Refining a nanobody against a response regulatory domain

The target is a response regulatory domain-containing protein from Bacteroidota.

Target sequence: MKEIKILIVENEVGYIETAFEYMNDLYYDNRLDFKIIAKSQDLPSNQNLENYDIIFLDISLAKSSELDGIGILRKINSDNILIKKLVILTGNHNIQEKLKENGLGVYPIVTKPIDFNDLLKVIG

Starting nanobody, numbered sequentially rather than by an antibody scheme: DVQLQESGGGLVQAGGSLRLSCAASGSIDDLLAVGWWRQAPGKEREFVARILNFSKIKLADSVKGRFTISIDSAENTLALQMNRLKPEDTAVYYCFALQRYQYWGQGTQVTVSS

Folding the sequences together gives this model.
């Protein structure tokens, strides 16, 4: 079976790592090839970003991150990076309006606190 | 909703042992994963040990051979047996559970004196 390459841009690593380890073991037969980064400066090159099957992007990143999640979305759009699937992680109920105000697209959203079942649903 | 309460922390001499316990407000058998993380002063929280699906145990390399993680279903608790403690094991230890959401306890202080 083909591996599923996942990038997770999230500064709260504990939950995400455990949840993905559990899903990988119990639901995906270890087919998830996932990587977690906390800061925008750790993003892979534009070409390597296009190789991921799913990118999870937390809007609220650590202060030490050069870009927040909106900044990363703007970079993806301005560089014309073709992302197969991008899912937004946010505690902000108004994120759809904020994306519209910034001229950004419509994305699937997983609302924080993250419901484990929502992760399973968006990966498929 | 899951509430977690740690106990068993304290002051211990290097080479000694401590047993941490974590009580869960629901049946621990309904949790998808349970484990322990720790945070030393000025450091990020780090992984210690976890159990997935009641049988798959993982320990951090720094504690392998010294720490044992287990579930006591009869007492509805998660335990961390810590042997041959070192000063570098000094930290606040947090119980962690995965269910619908992530859940953390309040933490218990472990201090290992030389």
């Amino acid at each position: 079976m083909k591996e599923i390459k996942i990038l997770i841009v999230e500064n709260e690593v504990g939950y995400i790592e455990t949840a993905f380890e559990y899903m990988n073991d119990l639901y995906y037969d270890n087919r998830l090839d996932f990587k977690i980064i906390a800061k925008s400066q750790d993003l892979p090159s534009n070409q390597n970003l296009e190789n991921y099957d799913i990118i999870f992007l937390d809007i609220s990143l650590a202060k030490s991150s050069e870009l927040d999640g909106i900044g990363i979305l703007r970079k993806i759009n301005s560089d014309n990076i073709l992302i197969k699937k991008l899912v937004i992680l946010t505690g902000n109920h108004n994120i759809q309006e904020k994306l519209k105000e910034n001229g950004l697209g419509v994305y699937p959203i997983v609302t924080k606190p993250i419901d484990f079942n929502d992760l399973l649903k968006v990966i498929g | 909703d899951v509430q977690l309460q740690e106990s068993g922390g304290g002051l211990v001499q290097a080479g000694g042992s401590l047993r941490l316990s974590c009580a869960a407000s629901g049946s621990i058998d309904d949790l998808l994963a349970v484990g322990w993380w720790r945070q030393a002063p000025g450091k990020e929280r780090e992984f210690v040990a976890r159990i997935l699906n009641f049988s798959k145990i993982k320990l951090a390399d720094s504690v392998k051979g010294r720490f044992t993680i287990s579930i006591d279903s009869a007492e509805n608790t998660l335990a961390l047996q810590m042997n041959r403690l070192k000063p570098e094991d000094t930290a606040v230890y947090y119980c962690f559970a995965l269910q619908r959401y992530q859940y953390w306890g309040q933490g218990t202080q472990v201090t290992v004196s030389s």

All structures and effects described here are computed predictions, and none has been confirmed by experiment.

The first candidate combines R50->V in CDR2 with Q102->K in CDR3, and it is a poorer predicted binder than the starting nanobody. Originally, R50 forms a salt bridge with target E21 and Q102 rests against target Y15. The candidate cannot be placed reliably on the target, so its contacts are unknown. Valine cannot make a salt bridge, which may matter, but either replacement could be responsible. The starting design remains the parent, the best design so far and the basis for the next candidate.

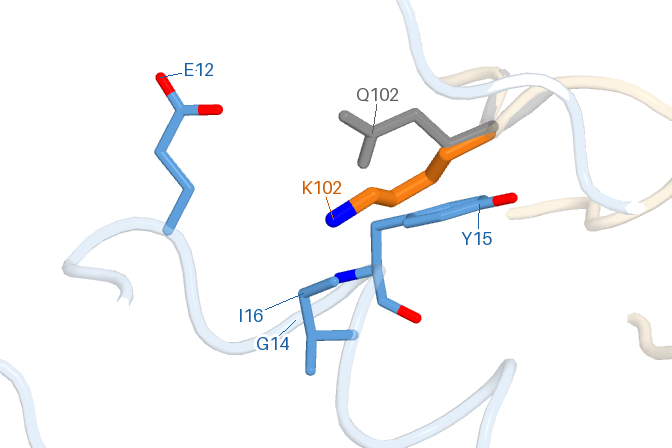
Q102->K overlaid on the parent's pose near target E12, G14, Y15 and I16, with the old side chain gray, the new one orange and target residues blue. Throughout, dashed lines are the polar contacts of just the one model drawn; the discussion ignores those that don't recur across predictions.

L98->Y, in CDR3, is expected to reduce affinity. The parent's leucine sits among three aromatic target residues, Y15, Y22 and F116. No dependable binding mode emerges with tyrosine, whose longer, more rigid side chain and polar hydroxyl may fit this hydrophobic spot poorly. Leucine stays.

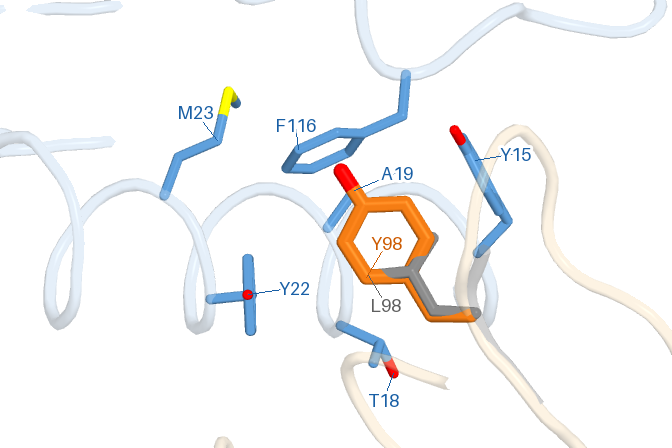
L98->Y overlaid on the parent's pose, among target Y15, T18, A19, Y22, M23 and F116.

K56->N, in CDR2, leaves predicted binding about the same. Lysine lies against target D25 and forms a salt bridge with it, whereas the shorter, neutral asparagine only grazes it. Binder L52 meanwhile gains contact with target E21. The salt bridge appears dispensable, perhaps because ion pairs at a protein surface compete with water. The parent keeps K56.

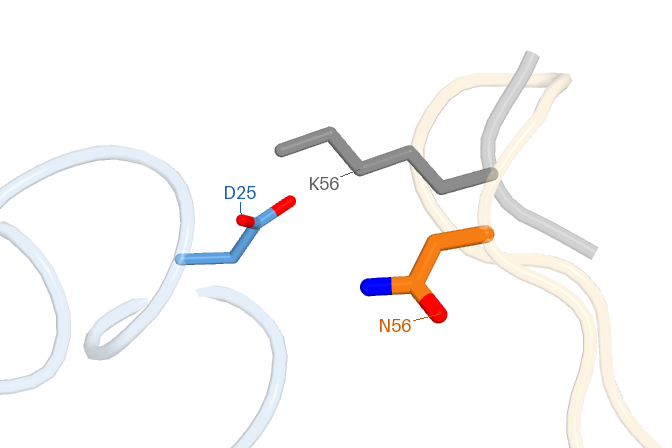
K56->N beside target D25.

L32->K, in CDR1, is predicted to boost binding greatly. Leucine contacts target Y22, while lysine reaches both Y22 and F116. Lysine's long hydrocarbon stem can lie along aromatic rings, and its positive tip probably suits this generally acidic surface. CDR2 also engages more fully: L52 meets target E21, N53 meets target Y22, and K58 adds a salt bridge to target E17. This candidate becomes the parent.

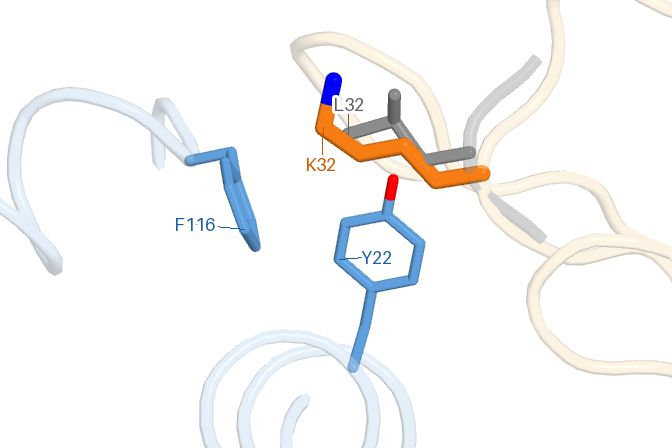
L32->K with target Y22 and F116.

Making the neighboring CDR3 replacements Y101->I and Q102->I gives a better predicted binder. Both positions keep their partners, with 101 against the target loop of P113, I114 and D115, and 102 against target Y15. Elsewhere, framework residues W37 and W104 gain contacts with target V13 and G14, respectively, and binder N53 hydrogen bonds to target D25, although K58 loses its bridge to target E17. Compact hydrophobic side chains may let the nanobody settle more snugly, but the two contributions cannot be separated. Both isoleucines are carried forward.

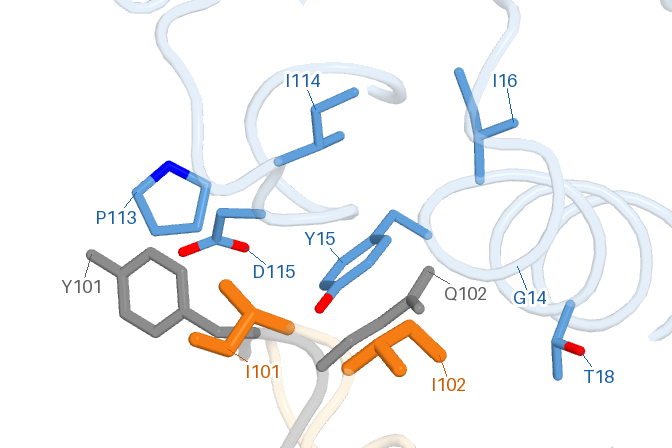
Y101->I and Q102->I with target G14, Y15, I16, T18 and the P113 to D115 loop.

R100->Y, in CDR3, is expected to reduce affinity sharply. Arginine lies against target D115, forms a salt bridge with it, and makes a backbone-to-backbone hydrogen bond with target F116. Tyrosine preserves the backbone bond and leans on F116, but gives up D115. Binder W104 also loses its packing against target G14 and Y15. A neutral ring seems a poor substitute for a flexible, positive side chain beside this aspartate, and R100 is retained.

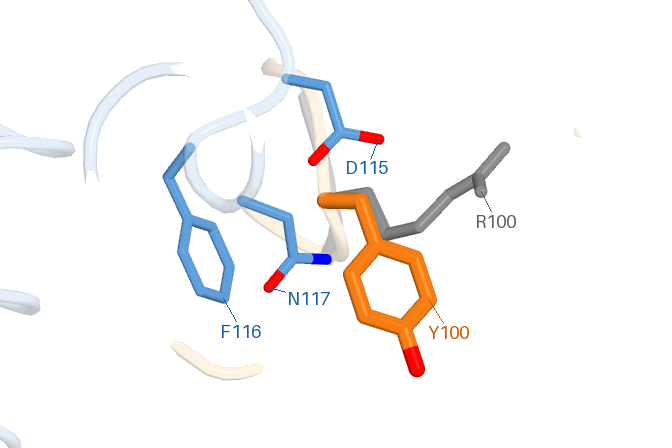
R100->Y with target D115, F116 and N117.

The CDR3 pair F96->L and R100->L makes a far poorer predicted binder. In the parent, F96 touches target T18 and R100 engages target D115 and F116. The candidate's position on the target is too uncertain to read contacts from. Removing the positive side chain near D115 is a plausible cause, as with tyrosine, although L96 may contribute. Neither replacement is kept.

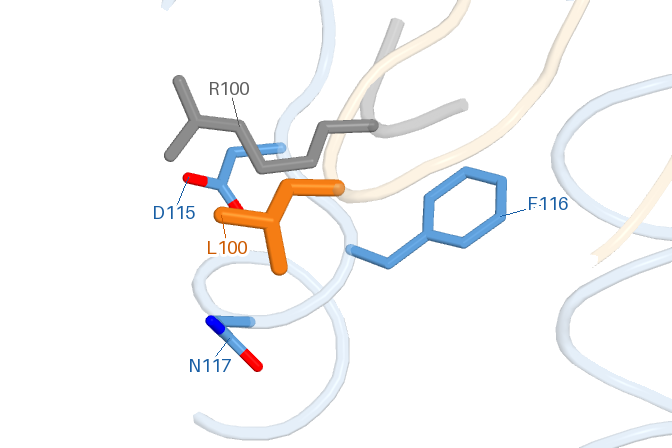
R100->L with target D115, F116 and N117.

Together, A33->S in CDR1 and I102->E in CDR3 are predicted to diminish binding severely. Serine, like alanine, only brushes target T18, and glutamate still lies against target Y15. The contact changes appear around them: binder L98 trades target Y22 for Y15, I101 loses target I114, and N53 loses its hydrogen bond to target D25. A negative charge in place of a hydrophobic group may be unwelcome on this acidic target, though the serine cannot be cleared of blame. The parent is unchanged.

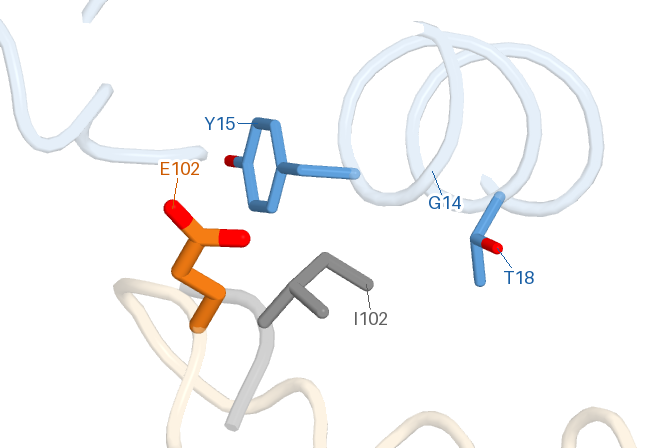
I102->E with target G14, Y15 and T18.

A candidate carrying L52->Y in CDR2 and F96->I in CDR3 is a much poorer predicted binder. The parent's L52 fits against target E21 and Y22, with F96 against T18 on the same helix. No trustworthy arrangement is found for the new complex. Tyrosine might crowd the helix, or the branched isoleucine might sit awkwardly at T18, but there are no contacts to settle the question. Both are dropped.

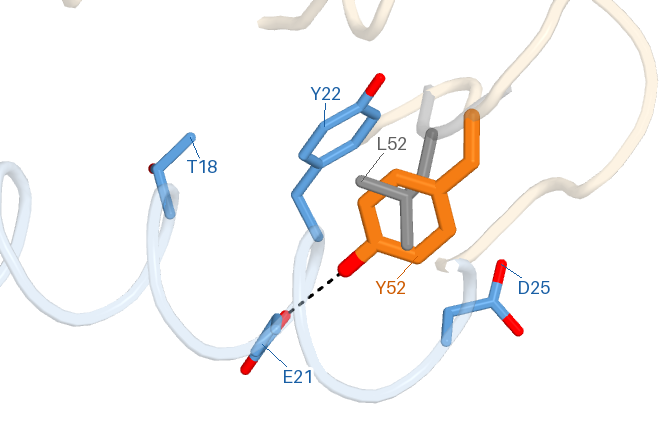
L52->Y with target T18, E21, Y22 and D25.

Combining K56->I in CDR2 with I101->V in CDR3 is expected to reduce affinity greatly. In the parent, K56 pairs with target D25 and I101 spans target P113 to D115, while the candidate has no well-defined placement. Since asparagine is tolerated at 56, losing the salt bridge is unlikely to be the whole explanation. A hydrophobic group beside D25, a shorter side chain against the loop, or both could be at fault. The parent stands.

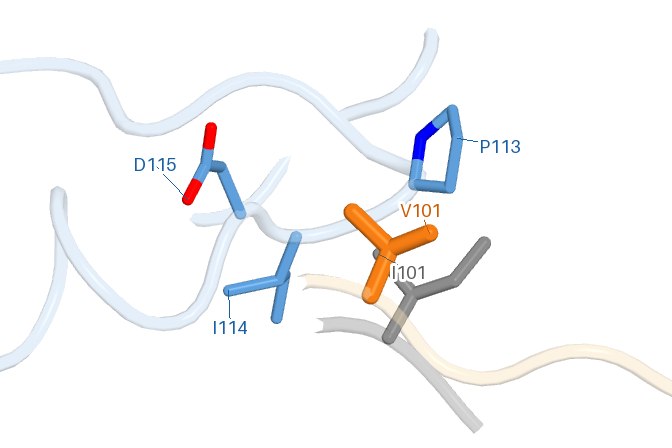
I101->V with target P113, I114 and D115.

R50->H in CDR2, with the reversion I101->Y in CDR3, is predicted to diminish binding. Arginine's salt bridge to target E21 gives way to histidine packing and hydrogen bonding with target Y22, while Y101 touches the same loop residues as isoleucine. The nanobody shifts, so that its W37 moves from target V13 and G14 to T18 and Y22, and its K32 leaves Y22. The long arginine may help hold the nanobody in register along the helix, though the reversion may also carry a cost. Neither replacement is adopted.

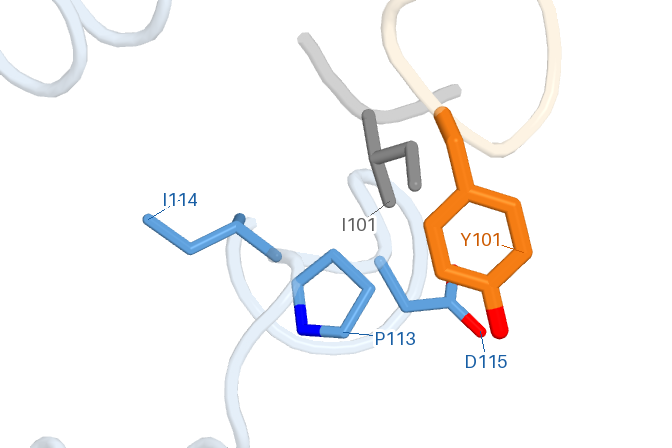
I101->Y with target P113, I114 and D115.

F96->Q, in CDR3, is expected to enhance affinity. Phenylalanine simply rests on target T18. Glutamine keeps that contact and adds hydrogen bonds to T18 and to the backbone of target G14, so its amide apparently satisfies polar groups that a phenyl ring cannot. Binder R50 switches its salt bridge from target E21 to E17 and hydrogen bonds to T18, and binder W37 also reaches E17. Binder N53 lets go of target Y22 and D25, which suggests those contacts are expendable. The Q96 candidate becomes the parent.

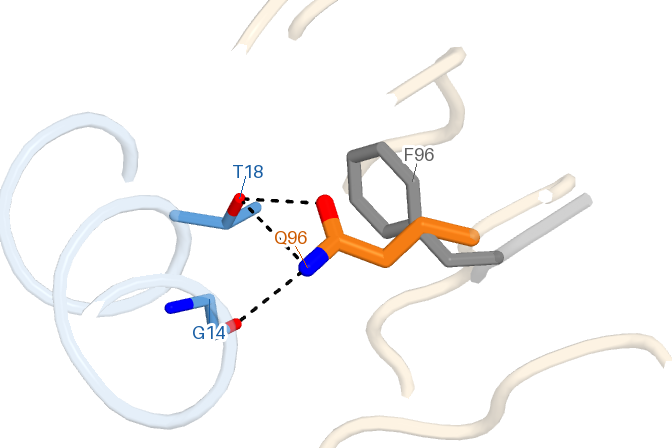
F96->Q with target G14 and T18.

With L52->R in CDR2 and L98->S in CDR3, the nanobody is a far poorer predicted binder. Both leucines touch target Y22 in the parent, with L52 also meeting target E21 and L98 meeting target T18 and F116. The candidate finds no convincing position. Exchanging these leucines for a large charged residue and a small polar one probably dismantles the hydrophobic packing around Y22. Both leucines stay.

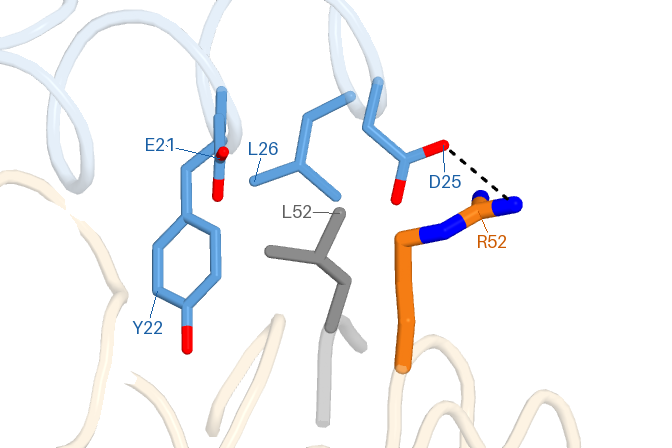
L52->R with target E21, Y22, D25 and L26.

K58->R in CDR2 and R100->K in CDR3 leave expected affinity essentially unchanged. R58 maintains the salt bridge to target E21. K100 keeps the contact with target D115 and the backbone bond to target F116, but lacks arginine's salt bridge. Set beside the tyrosine and leucine results, this suggests that a long, positive side chain at 100 matters more than that particular bridge. With no clear gain, the parent is retained.

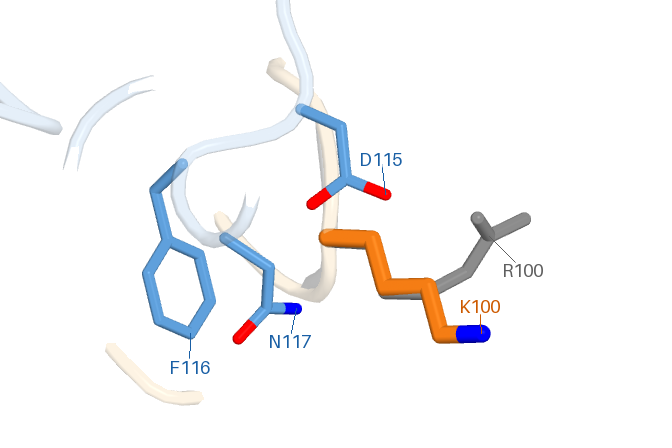
R100->K with target D115, F116 and N117.

Pairing L52->G in CDR2 with I101->M in CDR3 is predicted to diminish binding greatly. Glycine has no side chain to replace leucine against target E21 and Y22, and makes no lasting contact. Methionine holds target P113 but loses I114 and D115. The nanobody moves, with its W37 sliding from target V13 and G14 to T18, and its A33 and R50 meeting target Y22 in place of K32. Weakening two separate anchors probably permits the slip, and the candidate is set aside.

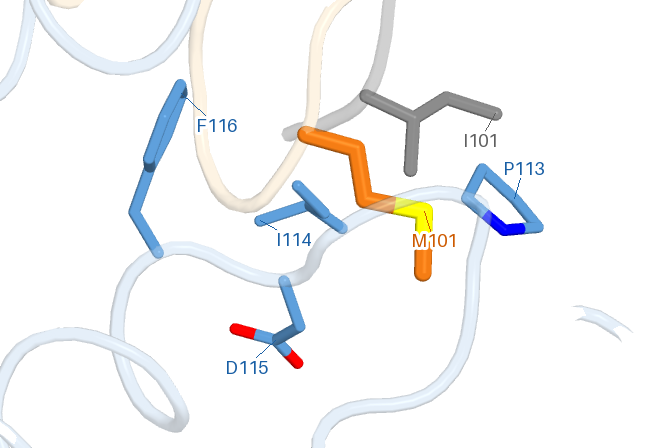
I101->M with target P113, I114, D115 and F116.

A33->I in CDR1 plus R50->K in CDR2 yields a poorer predicted binder. Alanine scarcely reaches target T18, whereas isoleucine presses against target Y22 and L26. Lysine pairs with target D25, abandoning arginine's network with E17, T18 and E21. The nanobody again shifts, taking its K32 from target Y22 to L26 and its W37 away from target V13 and G14. Added bulk at 33 or the loss of arginine's branched hydrogen-bonding tip could drive the move, and the new contacts apparently do not repay the lost ones. The parent is kept.

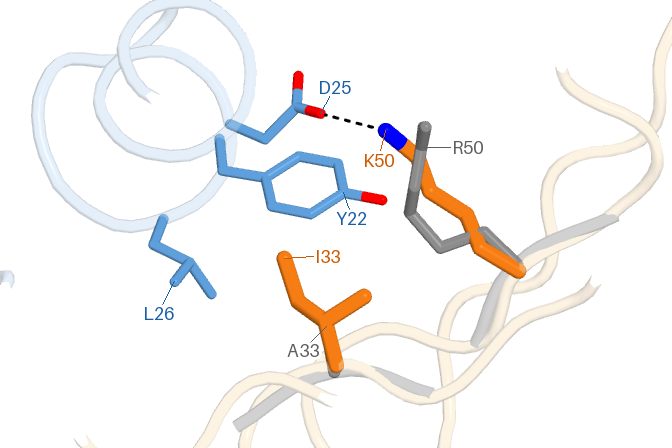
R50->K and A33->I with target Y22, D25 and L26, with the parent overlaid on the candidate's pose.

The best design overall carries L32->K, F96->Q, Y101->I and Q102->I. It is a far better predicted binder than the starting nanobody, and its interface is modelled with confidence.

Final sequence: DVQLQESGGGLVQAGGSLRLSCAASGSIDDLKAVGWWRQAPGKEREFVARILNFSKIKLADSVKGRFTISIDSAENTLALQMNRLKPEDTAVYYCQALQRIIYWGQGTQVTVSS

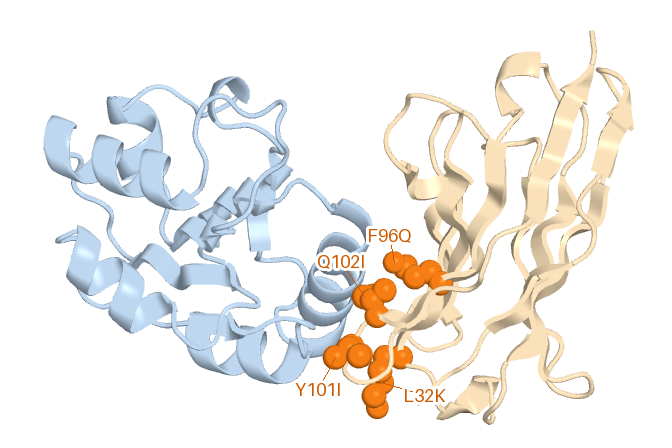
The whole final complex, with the target pale blue, the nanobody pale orange and the side chains that differ from the start as orange spheres.

The predictions favor a binder that covers the target helix from V13 to D25 while holding the neighboring stretch from P113 to F116. Along the helix, they favor lysine at binder position 32 against target Y22, and glutamine at 96 to hydrogen bond with target G14 and T18. Aliphatic side chains supply much of the packing: binder L52 and L98 around target Y22, I101 on the target's P113 to D115 loop, and I102 on target Y15 and T18. Framework W37 and W104 cover the end of the helix near target G14.

Positive side chains are favored opposite the target's acids, with binder R50 facing E17, lysine or arginine at 58 facing E21, and arginine or lysine at 100 facing D115. The charge at binder position 56 appears less important. The clearest things to avoid are tyrosine at 98 or 100. Evidence from paired replacements is less certain, but it also argues against an acid at 102, against replacing L52 or I101, and against changes at 33 and 50 that accompany a shift along the helix.